# Fitting an antibody to the pocket of a peptidylprolyl isomerase

A tryptophan lies in an aromatic pocket of this fungal peptidylprolyl isomerase, with loops bearing polar and charged groups around it. Our binder is an antibody Fv modelled against that site. Every structure and binding change here is computed, not measured in a laboratory.

Target sequence: MGVTKTTHSEGTGAQPKQGDTVTIEYTGFLNDPSAPNQKGKQFDSSVGRGDFQTKIGVGQVIQGWDEGVPTMKVGEKATLYITSDYGYGARGFGNVIPPNSDLIFDVHLKNVR

Starting antibody: VH: QVQLQQPGAELVKPGASVKVSCKASGYGFSRVLIYWVKQRPGQGLEWIGRIYTRNAITNYNQKFKGKATLTVDKSSSTAYMQLSSLTSEDSAVYYCAIEALLKRGDYDYWGQGTSVTVSS VL: DIVMTQSQKFMSTSVGDRVSVTCKASQNIGGALAWYQQKPGQSPKALIYSASKRASGVPDRFTGSGSGTDFTLTISNVQSEDLAEYFCQQALGANLTFGAGTKLELK

Here is the predicted structure of the unmutated complex.
């Protein structure tokens, strides 16, 4: 409930602690139950644009990341399935993420500091 | 952290146009929504519109269509709001606010506001 | 447009009190409700998003509740720095709209 994770490649490095800075490569999709792997429209990706850095577990990112990413180890590639209340909720995000959208993120945890 | 810098004041004549800047720092400028809000004394807050910096797609409050034009300059990490055909009713404080993709979706920083005064 | 009504324009309180600021939406907005604090001469500051989630750095004496059409911002153990104007804002519709504000004053 909220966020679930499917690991594709296990990592061997450190697991993030609350407040650590993580470096993540990601691609985000709207959930579409009729699409292959439920991945609907891609709404963003860091691929080819430089990795995303943030403190984790401290409310700086959507709740699905704050709870899902700390379960990963450096080097891990996984897919996070995030319900809308752990994403952008009823508000959505501009014209990019509609209200009440479930989200799917492919994530690669590259570093923790 | 995130900072939005706006000019403090603009003094303009009726019938003219003004372009208010909002320079962002502390976040990447490529995946943010920039909101613009008007506040006249005693009249609360009115949403003017928003612009998504990645593709410059805008959404306007219908009341401000034809009055406000929102643009972005990605190279300078700056959003702009142009107000046209100014009247005394346009005298107000104008705020920009930012919401970043991957943040919680609601609560990014507000600029300190630009006081636009339309003198008769 | 979705109309946001804050029926109390002013509220008087004392330090240490518990106060509740109410906000009513003209239609069901689920949890797409935010609360802002604005002190004199300052820009608004976000307090609550998604009706009940506290923004980063906001003291836990601020709590948001409600869903659908009726929403409440509760301030327990009011402090002198909490004297401000409080606005609700709906984020469901295409046009974002704000309540008219509620000013919290010392008795």

The prefixes H: and L: mark the heavy and light chains, and unprefixed residues belong to the target. Numbering is sequential along each chain. Each design is compared with the parent sequence, meaning the best one so far.

At the outset, CDR-H3 places H:Leu102 against Trp65, while H:Glu99 forms a salt bridge with Arg91.

## Design 1

Changing H:arginine 50 to histidine, H:tyrosine 52 to valine and H:leucine 101 to glycine is strongly disfavored by the calculation. In the parent sequence, H:Arg50 meets Gly94, H:Tyr52 covers Phe93 and Val96, and H:Leu101 lies among Phe43, Asp44, Tyr88 and Phe93. Shrinking all three probably sacrifices buried surface, but the variant cannot be placed reliably enough to check.

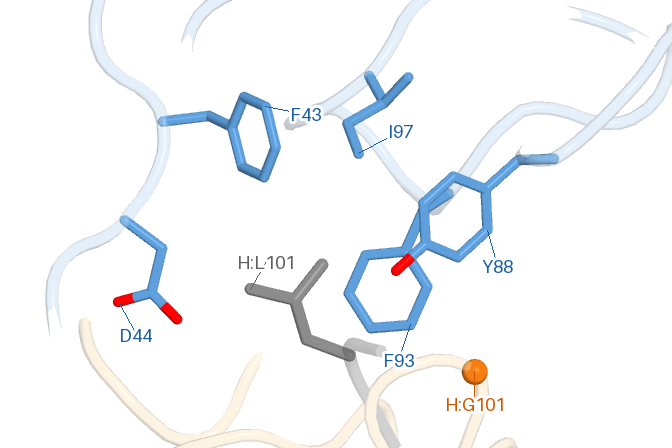
H:leucine 101 to glycine is overlaid on the parent pose, with the old side chain gray, the new residue orange, and target residues including Phe43, Tyr88 and Phe93 blue. In every panel, a dashed line is a polar contact in that particular model; the text follows the consensus of the predictions, so the two can differ.

## Design 2

The replacements H:arginine 54 to phenylalanine, H:leucine 101 to phenylalanine and H:glycine 105 to valine are predicted to be very harmful. No trustworthy complex emerges. Phenylalanine cannot reproduce the hydrogen bond from H:Arg54 to the Phe43 backbone, and a rigid ring at H:101 may fit poorly where a branched leucine sat.

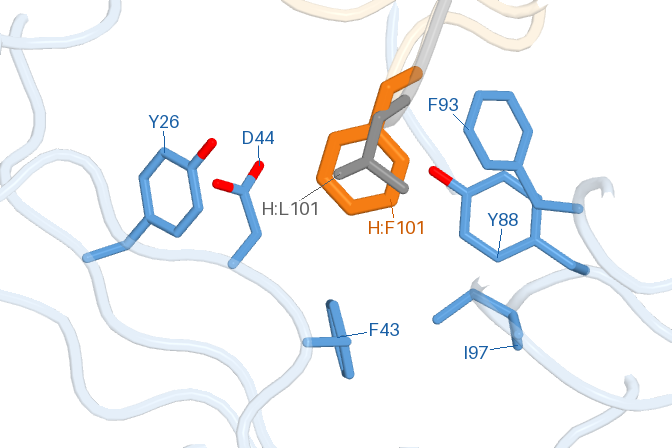
H:leucine 101 to phenylalanine is shown with Phe43, Asp44, Tyr88 and Phe93.

## Design 3

Next come H:leucine 33 to alanine, H:arginine 54 to aspartate and L:lysine 53 to asparagine, which the calculation strongly disfavors. Originally, H:Leu33 rests against Phe93 and Gly94, and L:Lys53 hydrogen-bonds to Gln63 and the Asp85 backbone. Shorter side chains may fall short of these partners, and aspartate at H:54 could repel Asp44. Without a dependable pose, both ideas remain conjecture.

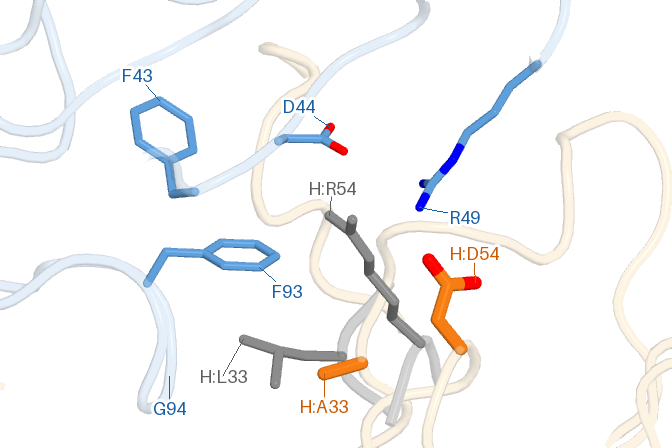
H:arginine 54 to aspartate and H:leucine 33 to alanine are overlaid on the parent pose near Asp44, Arg49 and Phe93.

## Design 4

Pairing H:tyrosine 52 to phenylalanine with H:glycine 105 to proline is predicted to be helpful. In CDR-H2, H:Phe52 still covers Phe93 and Val96, so those contacts need no hydroxyl. H:Pro105 leans on Tyr88, whereas glycine only grazed Arg91, and proline may also stiffen CDR-H3. Elsewhere, H:Tyr27 gains contact with the target's Phe52, while H:Arg31 stops packing against Asp44. Both replacements enter the parent sequence, their separate effects unknown.

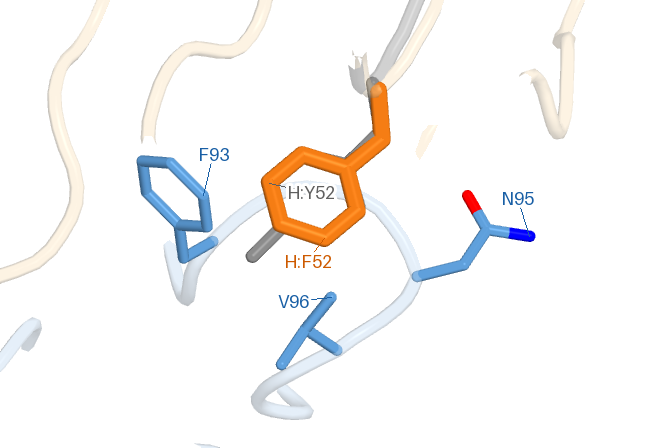
H:tyrosine 52 to phenylalanine appears beside Phe93, Asn95 and Val96.

## Design 5

Taking H:phenylalanine 52 to leucine and H:proline 105 to leucine is disfavored by the calculation. H:Leu52 keeps Val96 but loses Phe93, and H:Leu105 meets Arg91 instead of Tyr88. A hydrogen bond from H:Arg50 to Asn95 also disappears. Both positions remain hydrophobic, which suggests that shape matters at one or both.

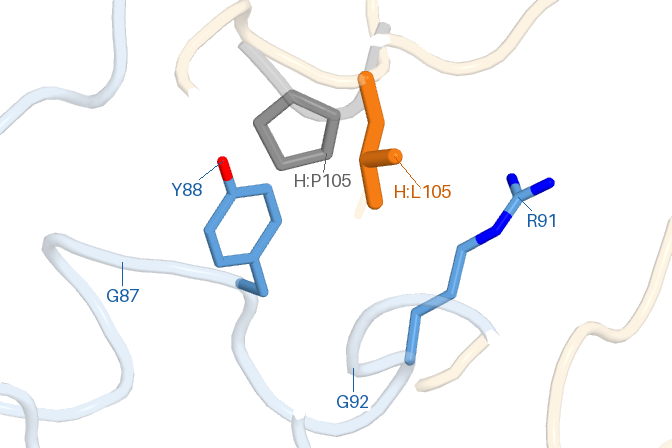
H:proline 105 to leucine is drawn with Tyr88 and Arg91.

## Design 6

Together, H:tyrosine 27 to aspartate, H:arginine 31 to phenylalanine and H:arginine 104 to lysine are predicted to be very harmful. H:Asp27 loses the target's Phe52, and H:Phe31 trades a hydrogen bond to Tyr26 for contact with Arg49. H:Lys104 keeps Gly59 and gains a backbone hydrogen bond with Gln60, but releases Val61. The losses in CDR-H1 plausibly contribute, though no replacement is isolated.

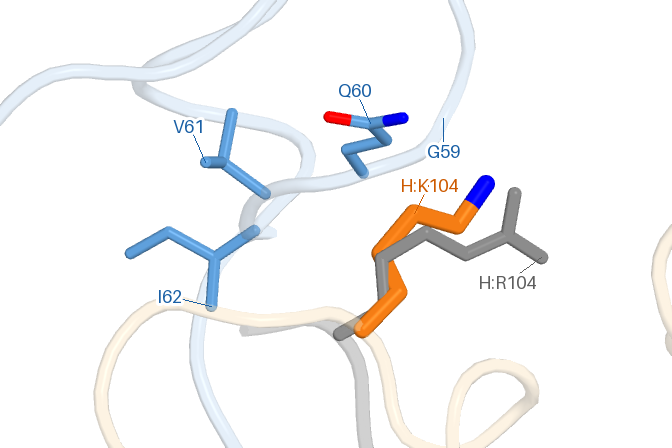
H:arginine 104 to lysine is shown alongside Gly59, Gln60 and Val61.

## Design 7

The single replacement H:lysine 103 to tyrosine is predicted to be harmless, with no clear benefit. Lysine only brushed the pocket's rim. Tyrosine lies against the target's Phe52 and Gln60, and its backbone hydrogen-bonds to Tyr88. These added contacts do not translate into better predicted binding, so the parent sequence stays.

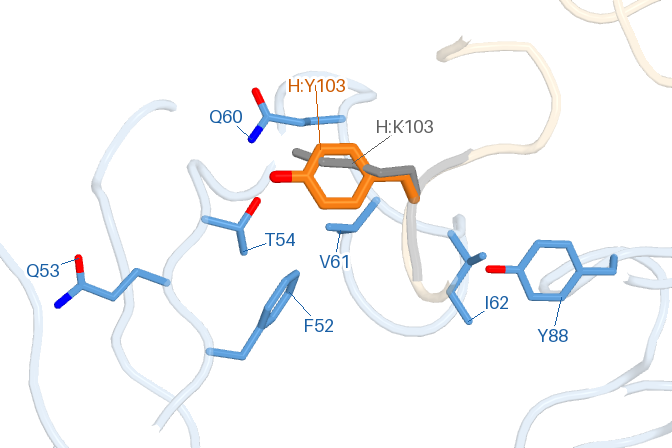
H:lysine 103 to tyrosine appears with the target's Phe52, Gln60 and Tyr88.

## Design 8

With H:alanine 100 to tryptophan and L:alanine 91 to tryptophan, the design is strongly disfavored by the calculation. H:Trp100 only skims Tyr88 and Phe93, as alanine did, while L:Trp91 reaches Ala90 as well as Arg91. Meanwhile, H:Tyr27 leaves the target's Phe52, and L:Lys53 loses its bond to Asp85. The bulky rings may disturb how the antibody's loops sit together.

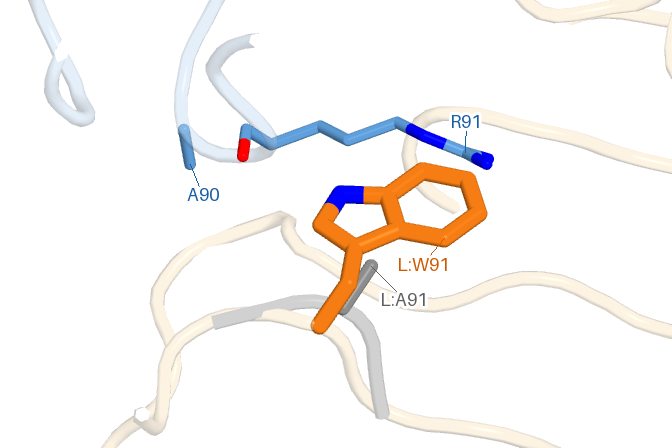
L:alanine 91 to tryptophan is drawn beside Ala90 and Arg91.

## Design 9

Changing H:phenylalanine 52 to serine and H:leucine 102 to tyrosine is predicted to be very harmful. H:Tyr102 retains leucine's pocket contacts, reaches Phe43 and hydrogen-bonds to Asp44. However, H:Ser52 gives up Phe93 and Val96, and H:Pro105 separates from Tyr88. The cost could come from the missing aromatic ring, a crowded pocket, or both.

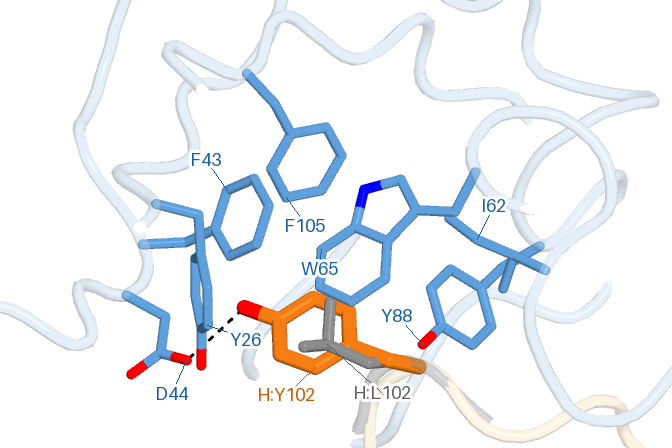
H:leucine 102 to tyrosine is shown among Tyr26, Asp44, Trp65 and Phe105.

## Design 10

The combination of H:arginine 50 to leucine, H:alanine 100 to valine and H:leucine 101 to asparagine is strongly disfavored by the calculation. Its pose is too uncertain to interpret. Chemically, leucine cannot supply the hydrogen bonds H:Arg50 made to Asn95 and the Gly94 backbone, and a polar asparagine probably suits Phe93 less well than H:Leu101 did.

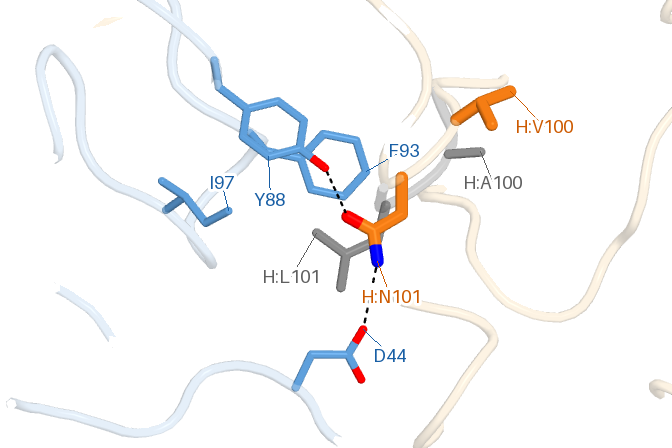
H:leucine 101 to asparagine and H:alanine 100 to valine appear with Asp44, Tyr88 and Phe93.

## Design 11

On its own, H:leucine 102 to tryptophan is predicted to be very harmful. Leucine nestles among the target's Tyr26, Phe52, Trp65 and Phe105, with its backbone hydrogen-bonded to Ile62 and Tyr88. Tryptophan keeps only the Phe52 contact and the Tyr88 bond, and H:Tyr27 also loses its grip. The likely explanation is that an indole is too large to seat in this pocket.

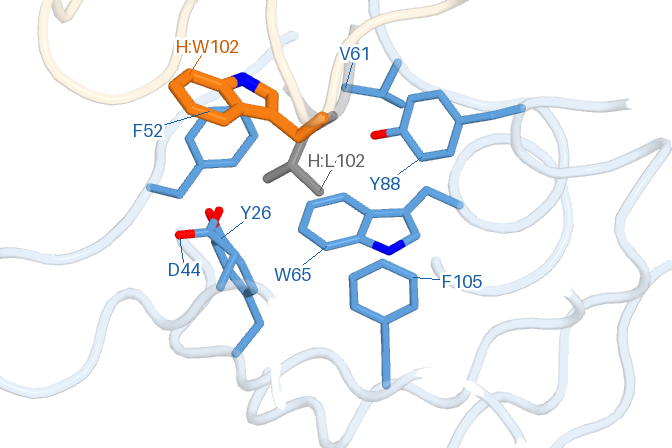
H:leucine 102 to tryptophan is drawn with the target's Tyr26, Phe52, Trp65 and Phe105.

## Design 12

This design carries H:arginine 50 to leucine, H:proline 105 to threonine and L:glutamine 89 to tryptophan, and the calculation disfavors it. H:Leu50 touches Asn95 but lacks arginine's hydrogen bonds, and H:Thr105 has no lasting target contact. L:Trp89, like glutamine, hardly reaches Arg91, so it seems to offer little compensation.

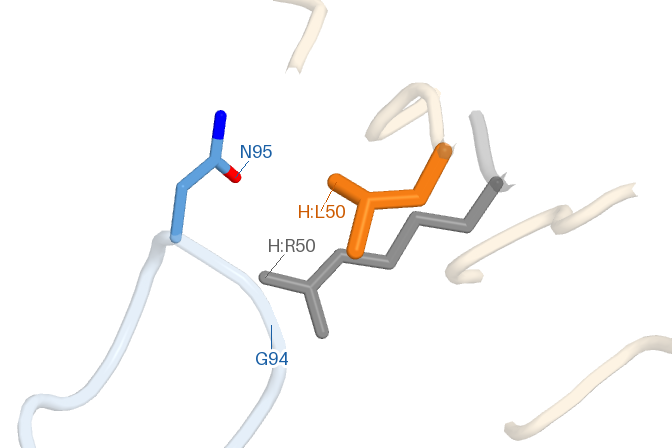
H:arginine 50 to leucine is shown next to Gly94 and Asn95.

## Design 13

The replacements H:tyrosine 35 to tryptophan, H:arginine 54 to lysine and H:isoleucine 57 to leucine are predicted to be harmful. H:Trp35 remains marginal to Arg91, and H:Leu57 meets Asn95 while H:Arg50 loses its bond there. H:Lys54 fails to keep arginine's salt bridge with Asp44, suggesting that the reach and geometry of the guanidinium group matter beyond its charge.

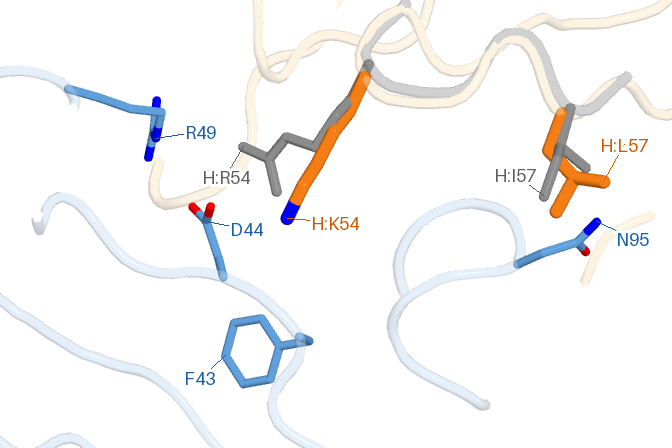
H:arginine 54 to lysine and H:isoleucine 57 to leucine appear with Asp44, Arg49 and Asn95.

## Design 14

Combining H:isoleucine 57 to aspartate, H:lysine 103 to tyrosine and L:alanine 32 to valine is favored by the calculation. H:Asp57 hydrogen-bonds to Asn95, which isoleucine scarcely reached, and L:Val32 extends from Ala90 to Arg91. H:Tyr103 meets the target's Phe52 and bonds to Tyr88 through its backbone. H:Arg104 gains a backbone bond with Gln60, although H:Arg50 loses its bond to Asn95 and L:Lys53 its bond to Asp85.

Since H:Tyr103 alone was neutral, the benefit probably involves one or both of its companions. All three join the parent sequence.

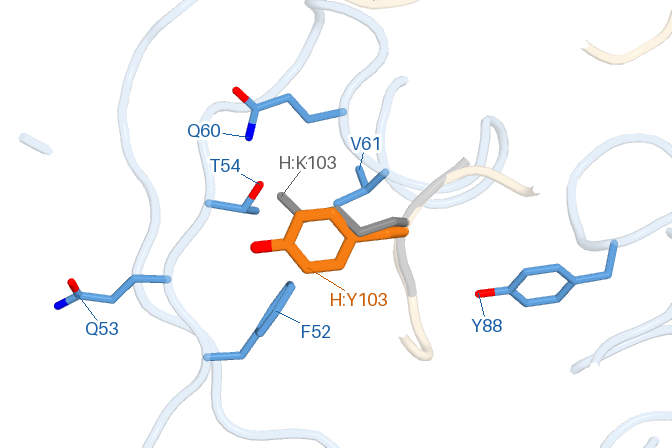
H:lysine 103 to tyrosine is drawn near the target's Phe52, Gln60 and Tyr88.

## Design 15

Changing H:leucine 33 to valine, H:asparagine 59 to serine and L:alanine 91 to valine is predicted to be harmful. H:Val33 holds Phe93 but loses Gly94, and H:Ser59 drops asparagine's hydrogen bond to Asn95. L:Val91 simply retains Arg91. Serine may be too short to serve Asn95, though the effects cannot be separated.

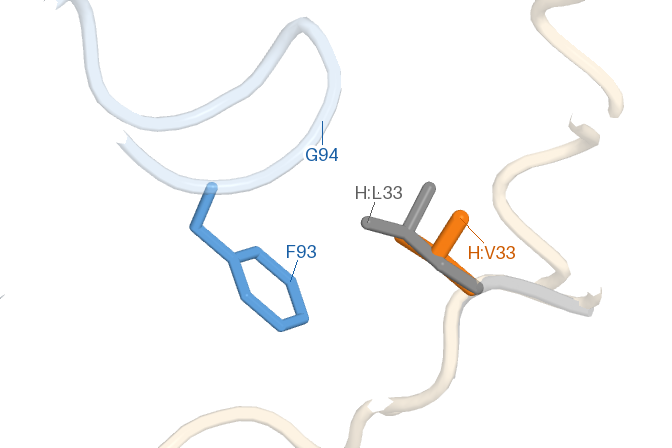
H:leucine 33 to valine is shown beside Phe93 and Gly94.

## Design 16

The lone replacement H:valine 32 to leucine is favored by the calculation and is carried forward. Neither side chain makes steady contact with the target from this CDR-H1 position, so direct contacts do not explain the result. Elsewhere, H:Asp106 gains a salt bridge with Arg91, while H:Leu33 loses Gly94. The larger leucine may act indirectly, by adjusting how the loops pack.

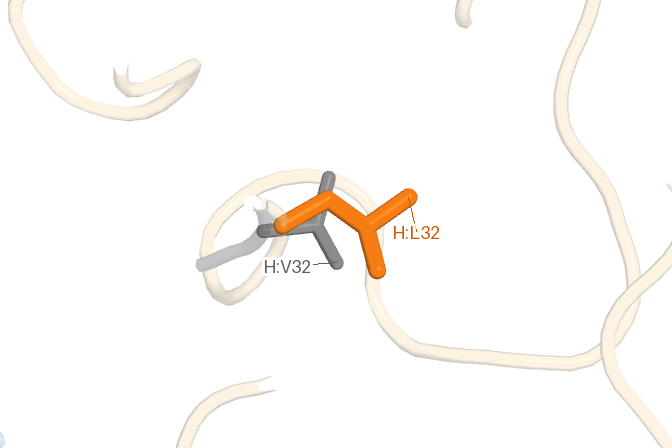
H:valine 32 to leucine is shown with no target residue close enough to draw.

## What this target wants from a binder

Design 16 is the best overall, and the calculation strongly favors it over the start. It carries H:Leu32, H:Phe52, H:Asp57, H:Tyr103, H:Pro105 and L:Val32.

Final antibody: VH: QVQLQQPGAELVKPGASVKVSCKASGYGFSRLLIYWVKQRPGQGLEWIGRIFTRNADTNYNQKFKGKATLTVDKSSSTAYMQLSSLTSEDSAVYYCAIEALLYRPDYDYWGQGTSVTVSS VL: DIVMTQSQKFMSTSVGDRVSVTCKASQNIGGVLAWYQQKPGQSPKALIYSASKRASGVPDRFTGSGSGTDFTLTISNVQSEDLAEYFCQQALGANLTFGAGTKLELK

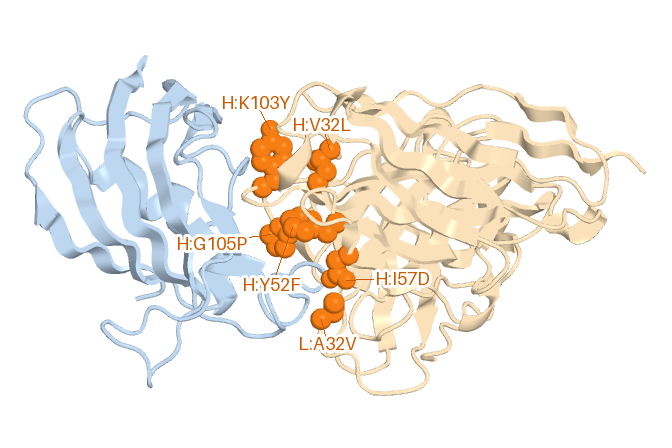
The whole complex shows the target in pale blue and the antibody in pale orange, with side chains changed from the start as orange spheres.

At the center, the predictions favor medium-sized aliphatic side chains. H:Leu102 fills the Trp65 pocket while its backbone bonds to Ile62 and Tyr88, and H:Leu101 covers the neighboring aromatics. Proline at H:105 appears to suit Tyr88.

Along the loop from Ala90 to Val96, they favor an aromatic ring at H:52 and leucine at H:33 against Phe93, with small hydrophobic residues at L:32 and L:91. The polar groups have matching partners: H:Glu99 and H:Asp106 for Arg91, and H:Arg50, H:Asp57 and H:Asn59 for Asn95. Across the pocket, the favored designs keep H:Arg54 by Asp44, H:Arg31 by Tyr26 and H:Tyr27 by the target's Phe52.

The clearest thing to avoid is tryptophan at H:102. With less certainty, because the replacements came in groups, the predictions also discourage replacing H:Leu101, removing the ring at H:52, giving up the CDR-H2 arginines, and adding tryptophans at the margins of the interface.